Biochemist: The target is a Sel1 repeat protein from the Sinorhizobium/Ensifer group: MIRNTIGKLKTILTPRPSATNISPRLLELATSGNVDAQAKLAEIYFNDGGEEHYAASLHWNRQAARQGHPAAQARLVTIYQRGLGVERDPQEASRWLRSIGQPRPRHEPGHAVSGKIAKQEA

The starting binder is a nanobody: EVQLVESGGGVVQPGGSLRLSCAASGFTFSDYLMAWYRQAAGIERELIASILTDDFKLYVDSVKGRFTISRDNSENTMYLQMNSLRAEDTGLYYCARPPPNYYGKTYWGQGTLVTVSS

This is the structural model for those sequences.
Amino acid sequence: MIRNTIGKLKTILTPRPSATNISPRLLELATSGNVDAQAKLAEIYFNDGGEEHYAASLHWNRQAARQGHPAAQARLVTIYQRGLGVERDPQEASRWLRSIGQPRPRHEPGHAVSGKIAKQEA
Amino acid sequence: EVQLVESGGGVVQPGGSLRLSCAASGFTFSDYLMAWYRQAAGIERELIASILTDDFKLYVDSVKGRFTISRDNSENTMYLQMNSLRAEDTGLYYCARPPPNYYGKTYWGQGTLVTVSS
Repeated sequence: MIRNTIGKLKTILTPRPSATNISPRLLELATSGNVDAQAKLAEIYFNDGGEEHYAASLHWNRQAARQGHPAAQARLVTIYQRGLGVERDPQEASRWLRSIGQPRPRHEPGHAVSGKIAKQEA
Repeated sequence: EVQLVESGGGVVQPGGSLRLSCAASGFTFSDYLMAWYRQAAGIERELIASILTDDFKLYVDSVKGRFTISRDNSENTMYLQMNSLRAEDTGLYYCARPPPNYYGKTYWGQGTLVTVSS
């Protein structure tokens, strides 16, 4: 019986976060613009892997990378270079690679692609 | 000025459905992550769902599979379809525009009341 004392087990045995156990607090912080929470959420999805989780990782990495988070920017390079949860796109990967090491961000490309993705959600 | 106006709340029986709407104005709607929060009596307002600028959707576990968040950027409107409603879903439901980064503030609507009663 795995969930007999969920709080105790999480504290004692293995406090490792996973995509199947994202805390509501982490989601709230990421939604509220907290860049470190966004990057952490993206990391959790990336480390769990699989197509669905890589797609989730992509979306949260984009949010954190827009705010200049270097690890999120680096993860986007990997995601686009290898096509993890998204069609492989070496040009987008190169664009993010050039952003690493820049001052905190400003701008992101955003755009024609993002608009299409936004409309295809359903 | 930023305005968020919720509608669609009401009284339903357990197992029922409601669809909430949030009409947004005063900003470029498509540029912002949007969210639904709820507040039951005596507890703090809680996030229940968010929708990113590219329509990627996230839910807390208590509503996953029952609620669907969506947006129509051409109408500047966000929606929450709530199915299989339960008594614990009773509360005031708020549309929110969370900050795009840690420098900003959350903008709130005035809320729409959802009552699930047997």

Where is the site?

Structural biologist: It centers on the target's helical residues P24, L27, E28, T31, S32, V35, A56, H59, W60, Q63 and Q67, with T20, G33 and N34 in loops. Both chains are numbered sequentially. The structures are modeled, so every binding effect is a prediction too.

Biochemist: What does the binder mutation Y102Q do in CDR3?

Structural biologist: Y102 has no assignable contacts, since the starting design lacks a reliable pose. The candidate ranks higher and becomes the baseline. Q102 forms a backbone-to-backbone hydrogen bond with target G33; perhaps a slimmer, flexible side chain lets the loop approach.

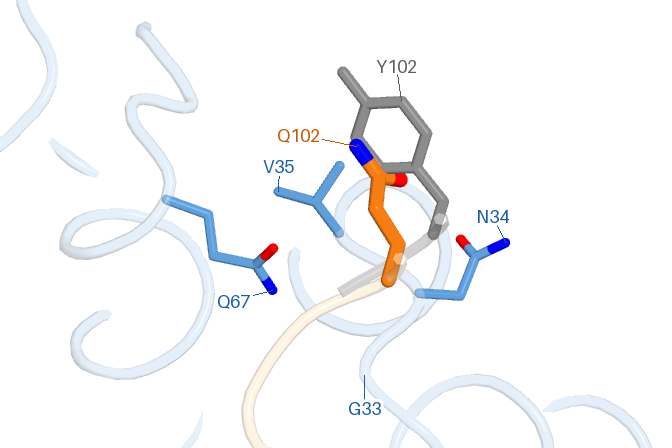
Y102Q near target G33, N34, V35 and Q67, with the old side chain gray, the new orange and the target blue. In every panel, a dashed line is a polar contact in that particular model; the description keeps to bonds found in a majority of the models.

Biochemist: And D31I/S50Y?

Structural biologist: D31 in CDR1 rests against target V113, while S50 in CDR2 grazes target T31. This ranks far lower, with no dependable pose. Tyrosine may crowd position 50, though either mutation could be responsible.

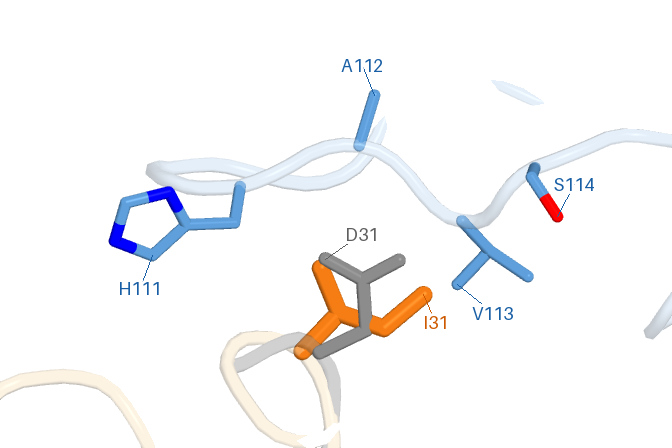
D31I overlaid on the baseline pose, beside target H111 through S114.

Biochemist: What about L52I/Y103L?

Structural biologist: L52 in CDR2 packs against target H59 and W60; Y103 in CDR3 has no consistent partner. The candidate is inferior by the score, and its placement is uncertain. Isoleucine's branching near the backbone might fit those rings poorly.

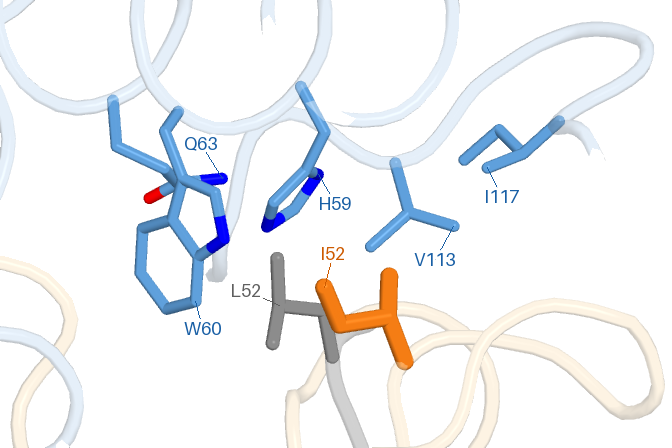
L52I with target H59, W60 and Q63.

Biochemist: How does S30K/F56Q fare?

Structural biologist: S30 in CDR1 makes no lasting contact, whereas F56 in CDR2 lies against target A56 and H59. The pair ranks far lower and cannot be placed reliably. Lost aromatic packing is a plausible cause.

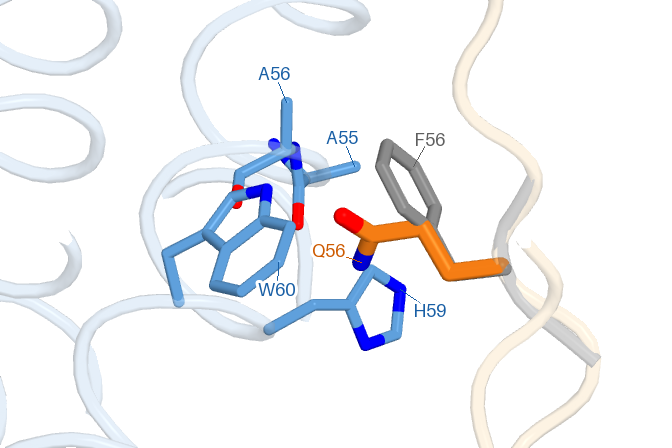
F56Q overlaid on the baseline pose, near target A56, H59 and W60.

Biochemist: And D54P/N101G?

Structural biologist: D54 in CDR2 packs against and hydrogen-bonds to target H59, and forms a salt bridge with target R62. N101 in CDR3 contacts target Q67. The result is far inferior by the score, without a clear pose. Both mutations remove polar groups and could reshape their loops.

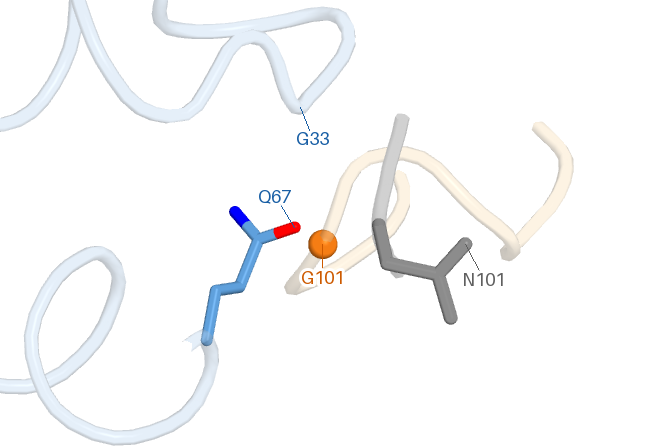
N101G with target G33 and Q67.

Biochemist: What happens with F56L/Y107H?

Structural biologist: F56 covers target A56 and H59; binder Y107, in CDR3, has no regular partner. This ranks far lower, leaving the pose unresolved. If position 56 is responsible, hydrophobicity alone may not replace a flat ring.

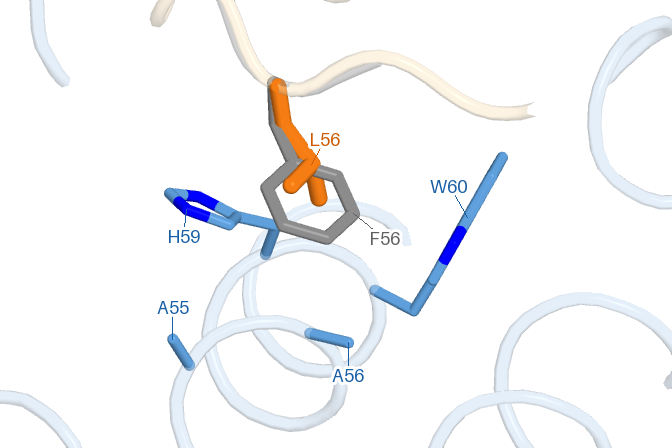
F56L overlaid on the baseline pose, near target A56, H59 and W60.

Biochemist: What of P100H/Y103H, both in CDR3?

Structural biologist: P100 only brushes target Q67, and Y103 holds no steady contact. The candidate ranks far lower, with no trustworthy placement. Those sparse contacts don't explain the drop.

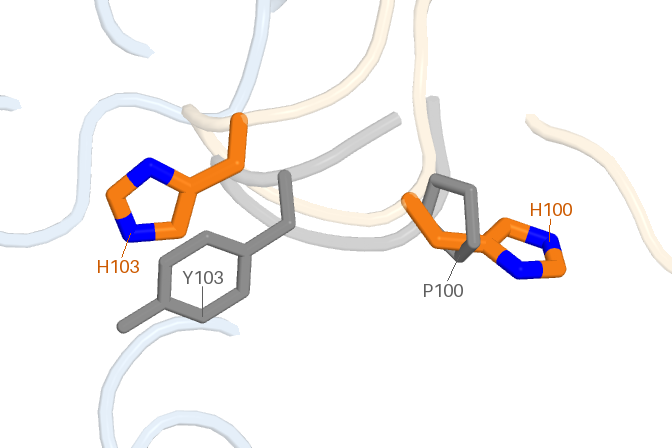
P100H/Y103H, with no target residue near enough to draw.

Biochemist: And D31L/P99Q?

Structural biologist: D31 meets target V113, and P99 in CDR3 sits against target S32. By the score this is far inferior, and no convincing pose emerges. Losing either the charge or proline's rigidity might matter.

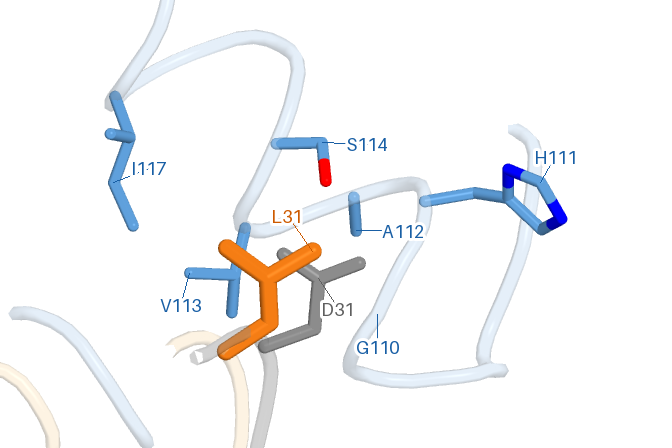
D31L near target G110 through S114 and I117.

Biochemist: How about P99H/K105L?

Structural biologist: P99 contacts target S32, while K105 in CDR3 has no stable partner. This also ranks far lower, its pose uncertain. Suspicion falls on losing the proline, though this pair doesn't isolate it.

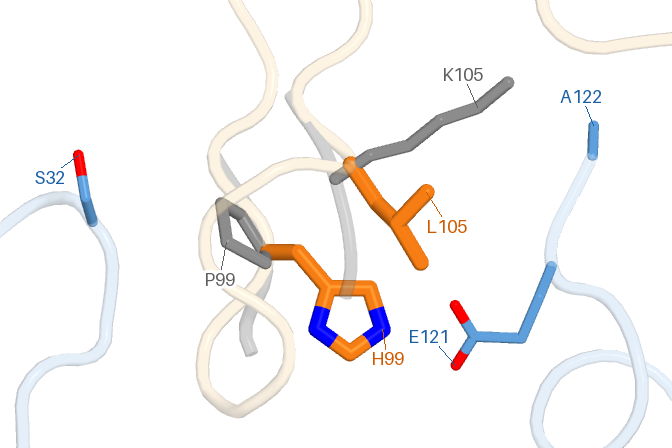
P99H/K105L overlaid on the baseline pose, with target S32, E121 and A122.

Biochemist: And P99G alone?

Structural biologist: That removes the ring resting on target S32. It ranks far lower and loses the reliable pose, so P99 itself matters. Proline probably both supplies packing and holds CDR3 in shape.

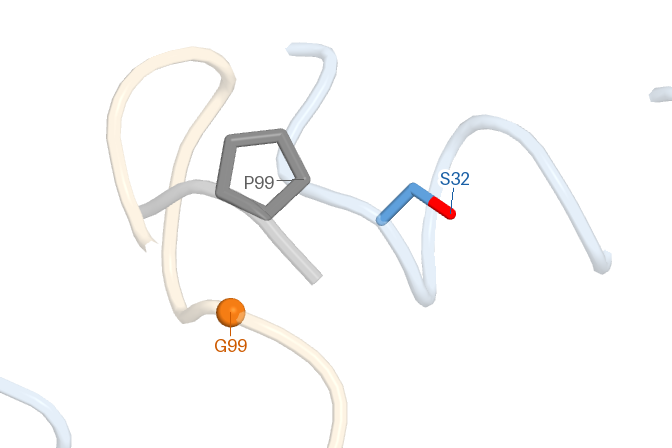
P99G beside target S32.

Biochemist: What does Q102E do?

Structural biologist: Q102 has its backbone bond to target G33. The candidate ranks about level, so the baseline keeps glutamine. In a shifted pose, E102 makes a backbone hydrogen bond to target Q67 and a salt bridge with target R104, while binder D31 leaves target V113. Gains and losses may cancel.

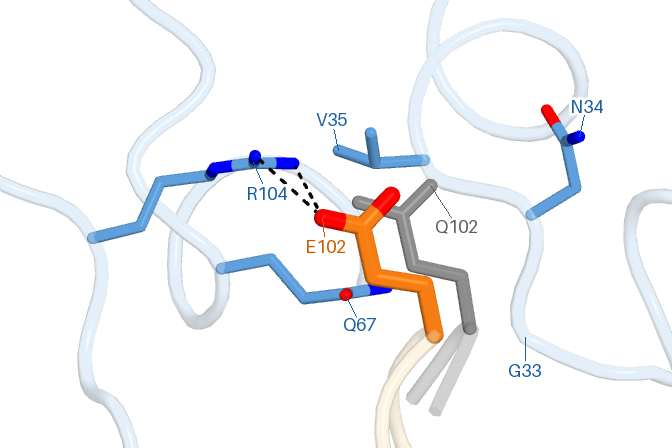
Q102E with target G33, Q67 and R104.

Biochemist: And K57P/P99G?

Structural biologist: K57 in CDR2 lacks a persistent contact; P99 leans on target S32. The combination is far inferior by the score, with no credible pose. P99G alone could account for that.

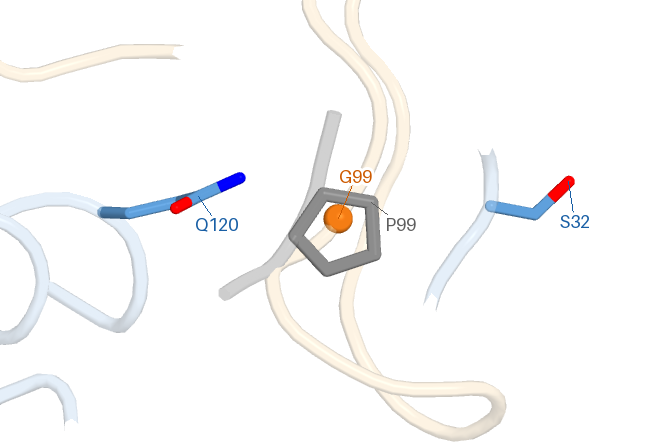
P99G with target S32 and Q120.

Biochemist: What about L52F/D55G?

Structural biologist: L52 touches target H59 and W60, and D55, also in CDR2, has no steady partner. This ranks far higher and becomes the baseline. F52 keeps both contacts and reaches target Q63. The pose shifts: binder F56 gains target W60, while binder D31 and D54 lose their packing against target V113 and H59, respectively. The larger ring probably covers this helix better, but glycine may also help the loop turn.

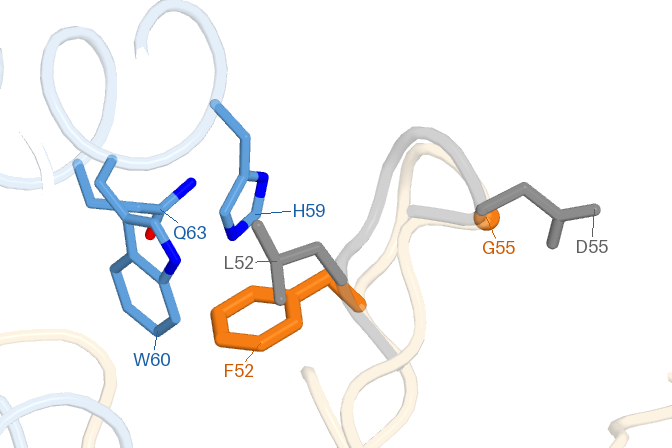
L52F/D55G with target H59, W60 and Q63.

Biochemist: How does P100Y fare?

Structural biologist: P100 skims target Q67. The ranking is essentially unchanged, so the mutation isn't kept. With the pose shifted, Y100 hydrogen-bonds to target R66 and packs against target R66, H107, E108 and P109. Binder Y32 gains target E108 and P109, and binder Y103 gains target R106. More contacts need not mean stronger predicted binding.

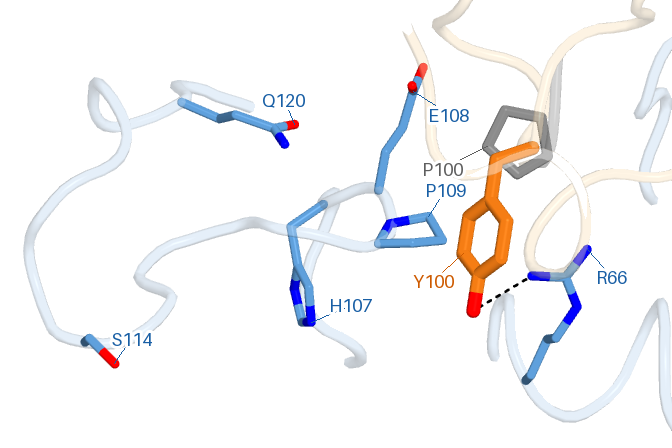
P100Y with target R66, H107, E108 and P109.

Biochemist: And L33T/P100K?

Structural biologist: L33 in CDR1 lightly touches target T31, as P100 does target Q67. The candidate is superior by the score and becomes the baseline. Both new residues keep those marginal contacts. The pose shifts, and binder Q102 gains a hydrogen bond to target V35's backbone, giving up its packing there and a backbone hydrogen bond to target Q67. The benefit may be indirect, and neither mutation can take sole credit.

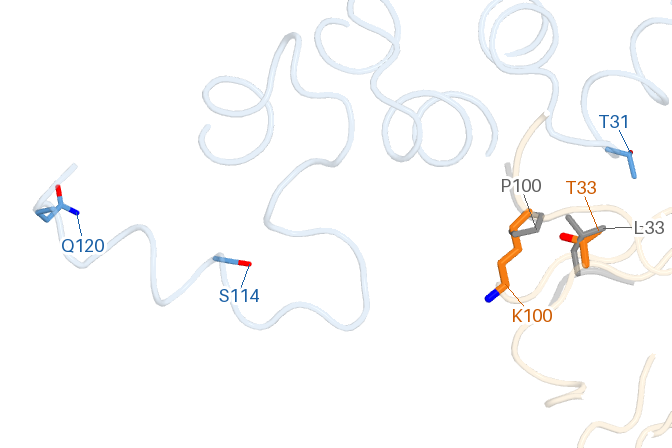
L33T/P100K with target T31, S114 and Q120.

Biochemist: What happens with S50N/T106S?

Structural biologist: S50 now hydrogen-bonds to target T31, and T106 in CDR3 grazes target S32. This ranks far lower. N50 merely brushes target T31 and W60, and S106 has no consistent contact. As the pose moves, binder F52, F56 and L58 lose target Q63, W60 and L27, respectively. Position 50 may need serine's small size.

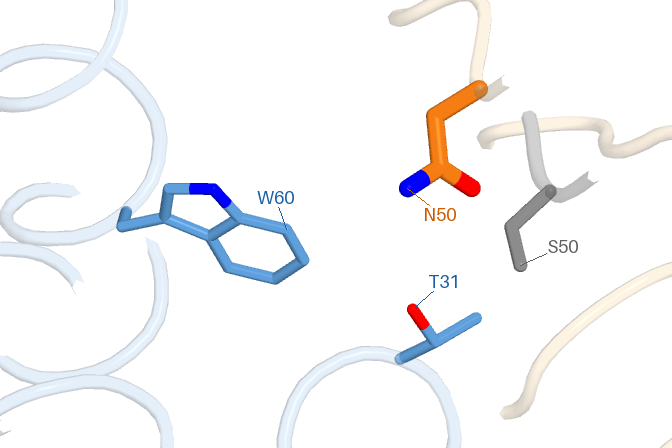
S50N with target T31 and W60.

Biochemist: And D54P/F56D?

Structural biologist: D54 hydrogen-bonds to target H59, while F56 spans target A56, H59 and W60. The pair is far inferior by the score, with no settled pose. Proline cannot make that side-chain bond, and aspartate likely suits the aromatic patch poorly.

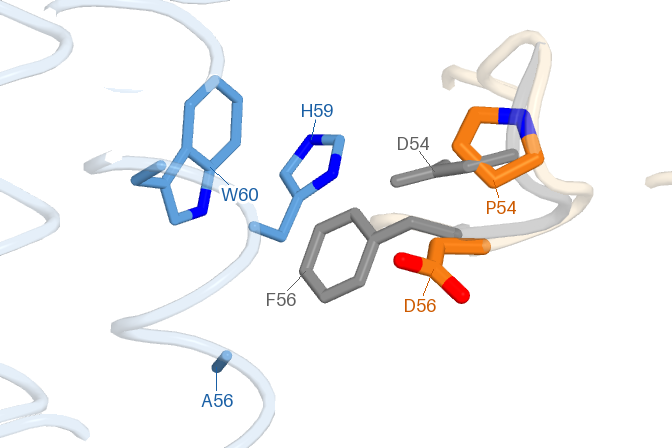
D54P/F56D overlaid on the baseline pose, with target A56, H59 and W60.

Biochemist: What about F52L/Q102Y?

Structural biologist: F52 contacts target H59, W60 and Q63; Q102 bonds to target G33 and V35. Restoring both starting residues ranks far lower and leaves no reliable pose. That fits roles for both positions without separating them.

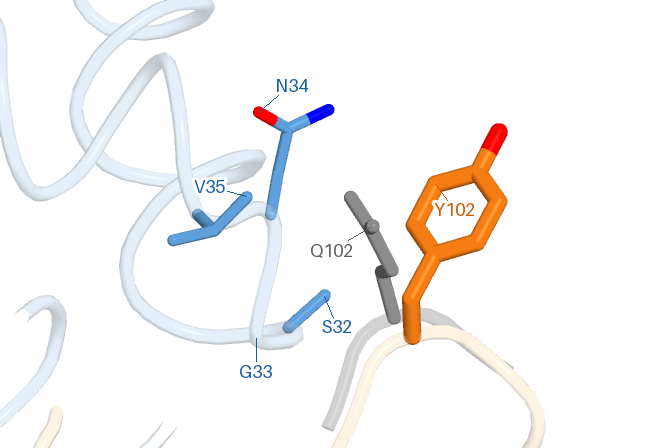
Q102Y overlaid on the baseline pose, beside target S32 through V35.

Biochemist: Which design ranks highest overall?

Structural biologist: The one carrying L33T/L52F/D55G/P100K/Y102Q, which ranks far higher than the start and has a confidently predicted interface: EVQLVESGGGVVQPGGSLRLSCAASGFTFSDYTMAWYRQAAGIERELIASIFTDGFKLYVDSVKGRFTISRDNSENTMYLQMNSLRAEDTGLYYCARPPKNQYGKTYWGQGTLVTVSS

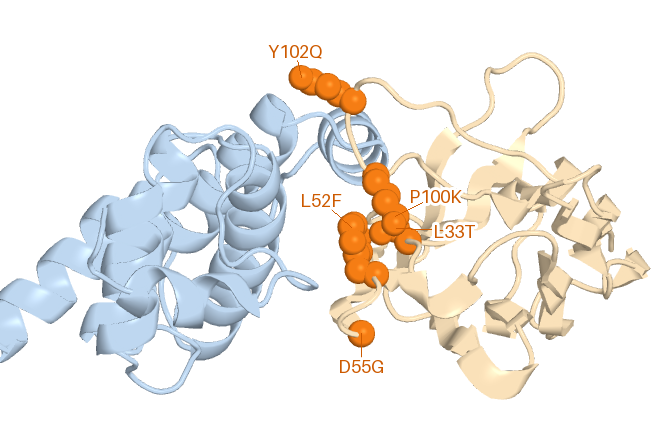
The final complex, with the target pale blue, the binder pale orange and side chains differing from the start as orange spheres.

Biochemist: What does this target want from a binder?

Structural biologist: The predictions favor aromatic rings at binder positions 52 and 56 against target H59 and W60, with binder D54 hydrogen-bonding to that histidine and a small S50 to target T31. In CDR3, they favor P99 against target S32 and glutamine at 102 bonding to the target backbone at G33 and V35, although glutamate ranks similarly in an earlier baseline.

Other modeled contacts are untested by mutation: binder P98 meets target T31, and framework Y37, L47, L58 and V60 together cover target P24, L27, E28, T31 and W60.

The predictions argue most directly against losing P99 or placing tyrosine at 102. With less certainty, because those mutations come in pairs, they also disfavor enlarging residue 50, putting proline at 54 or removing the ring at 56.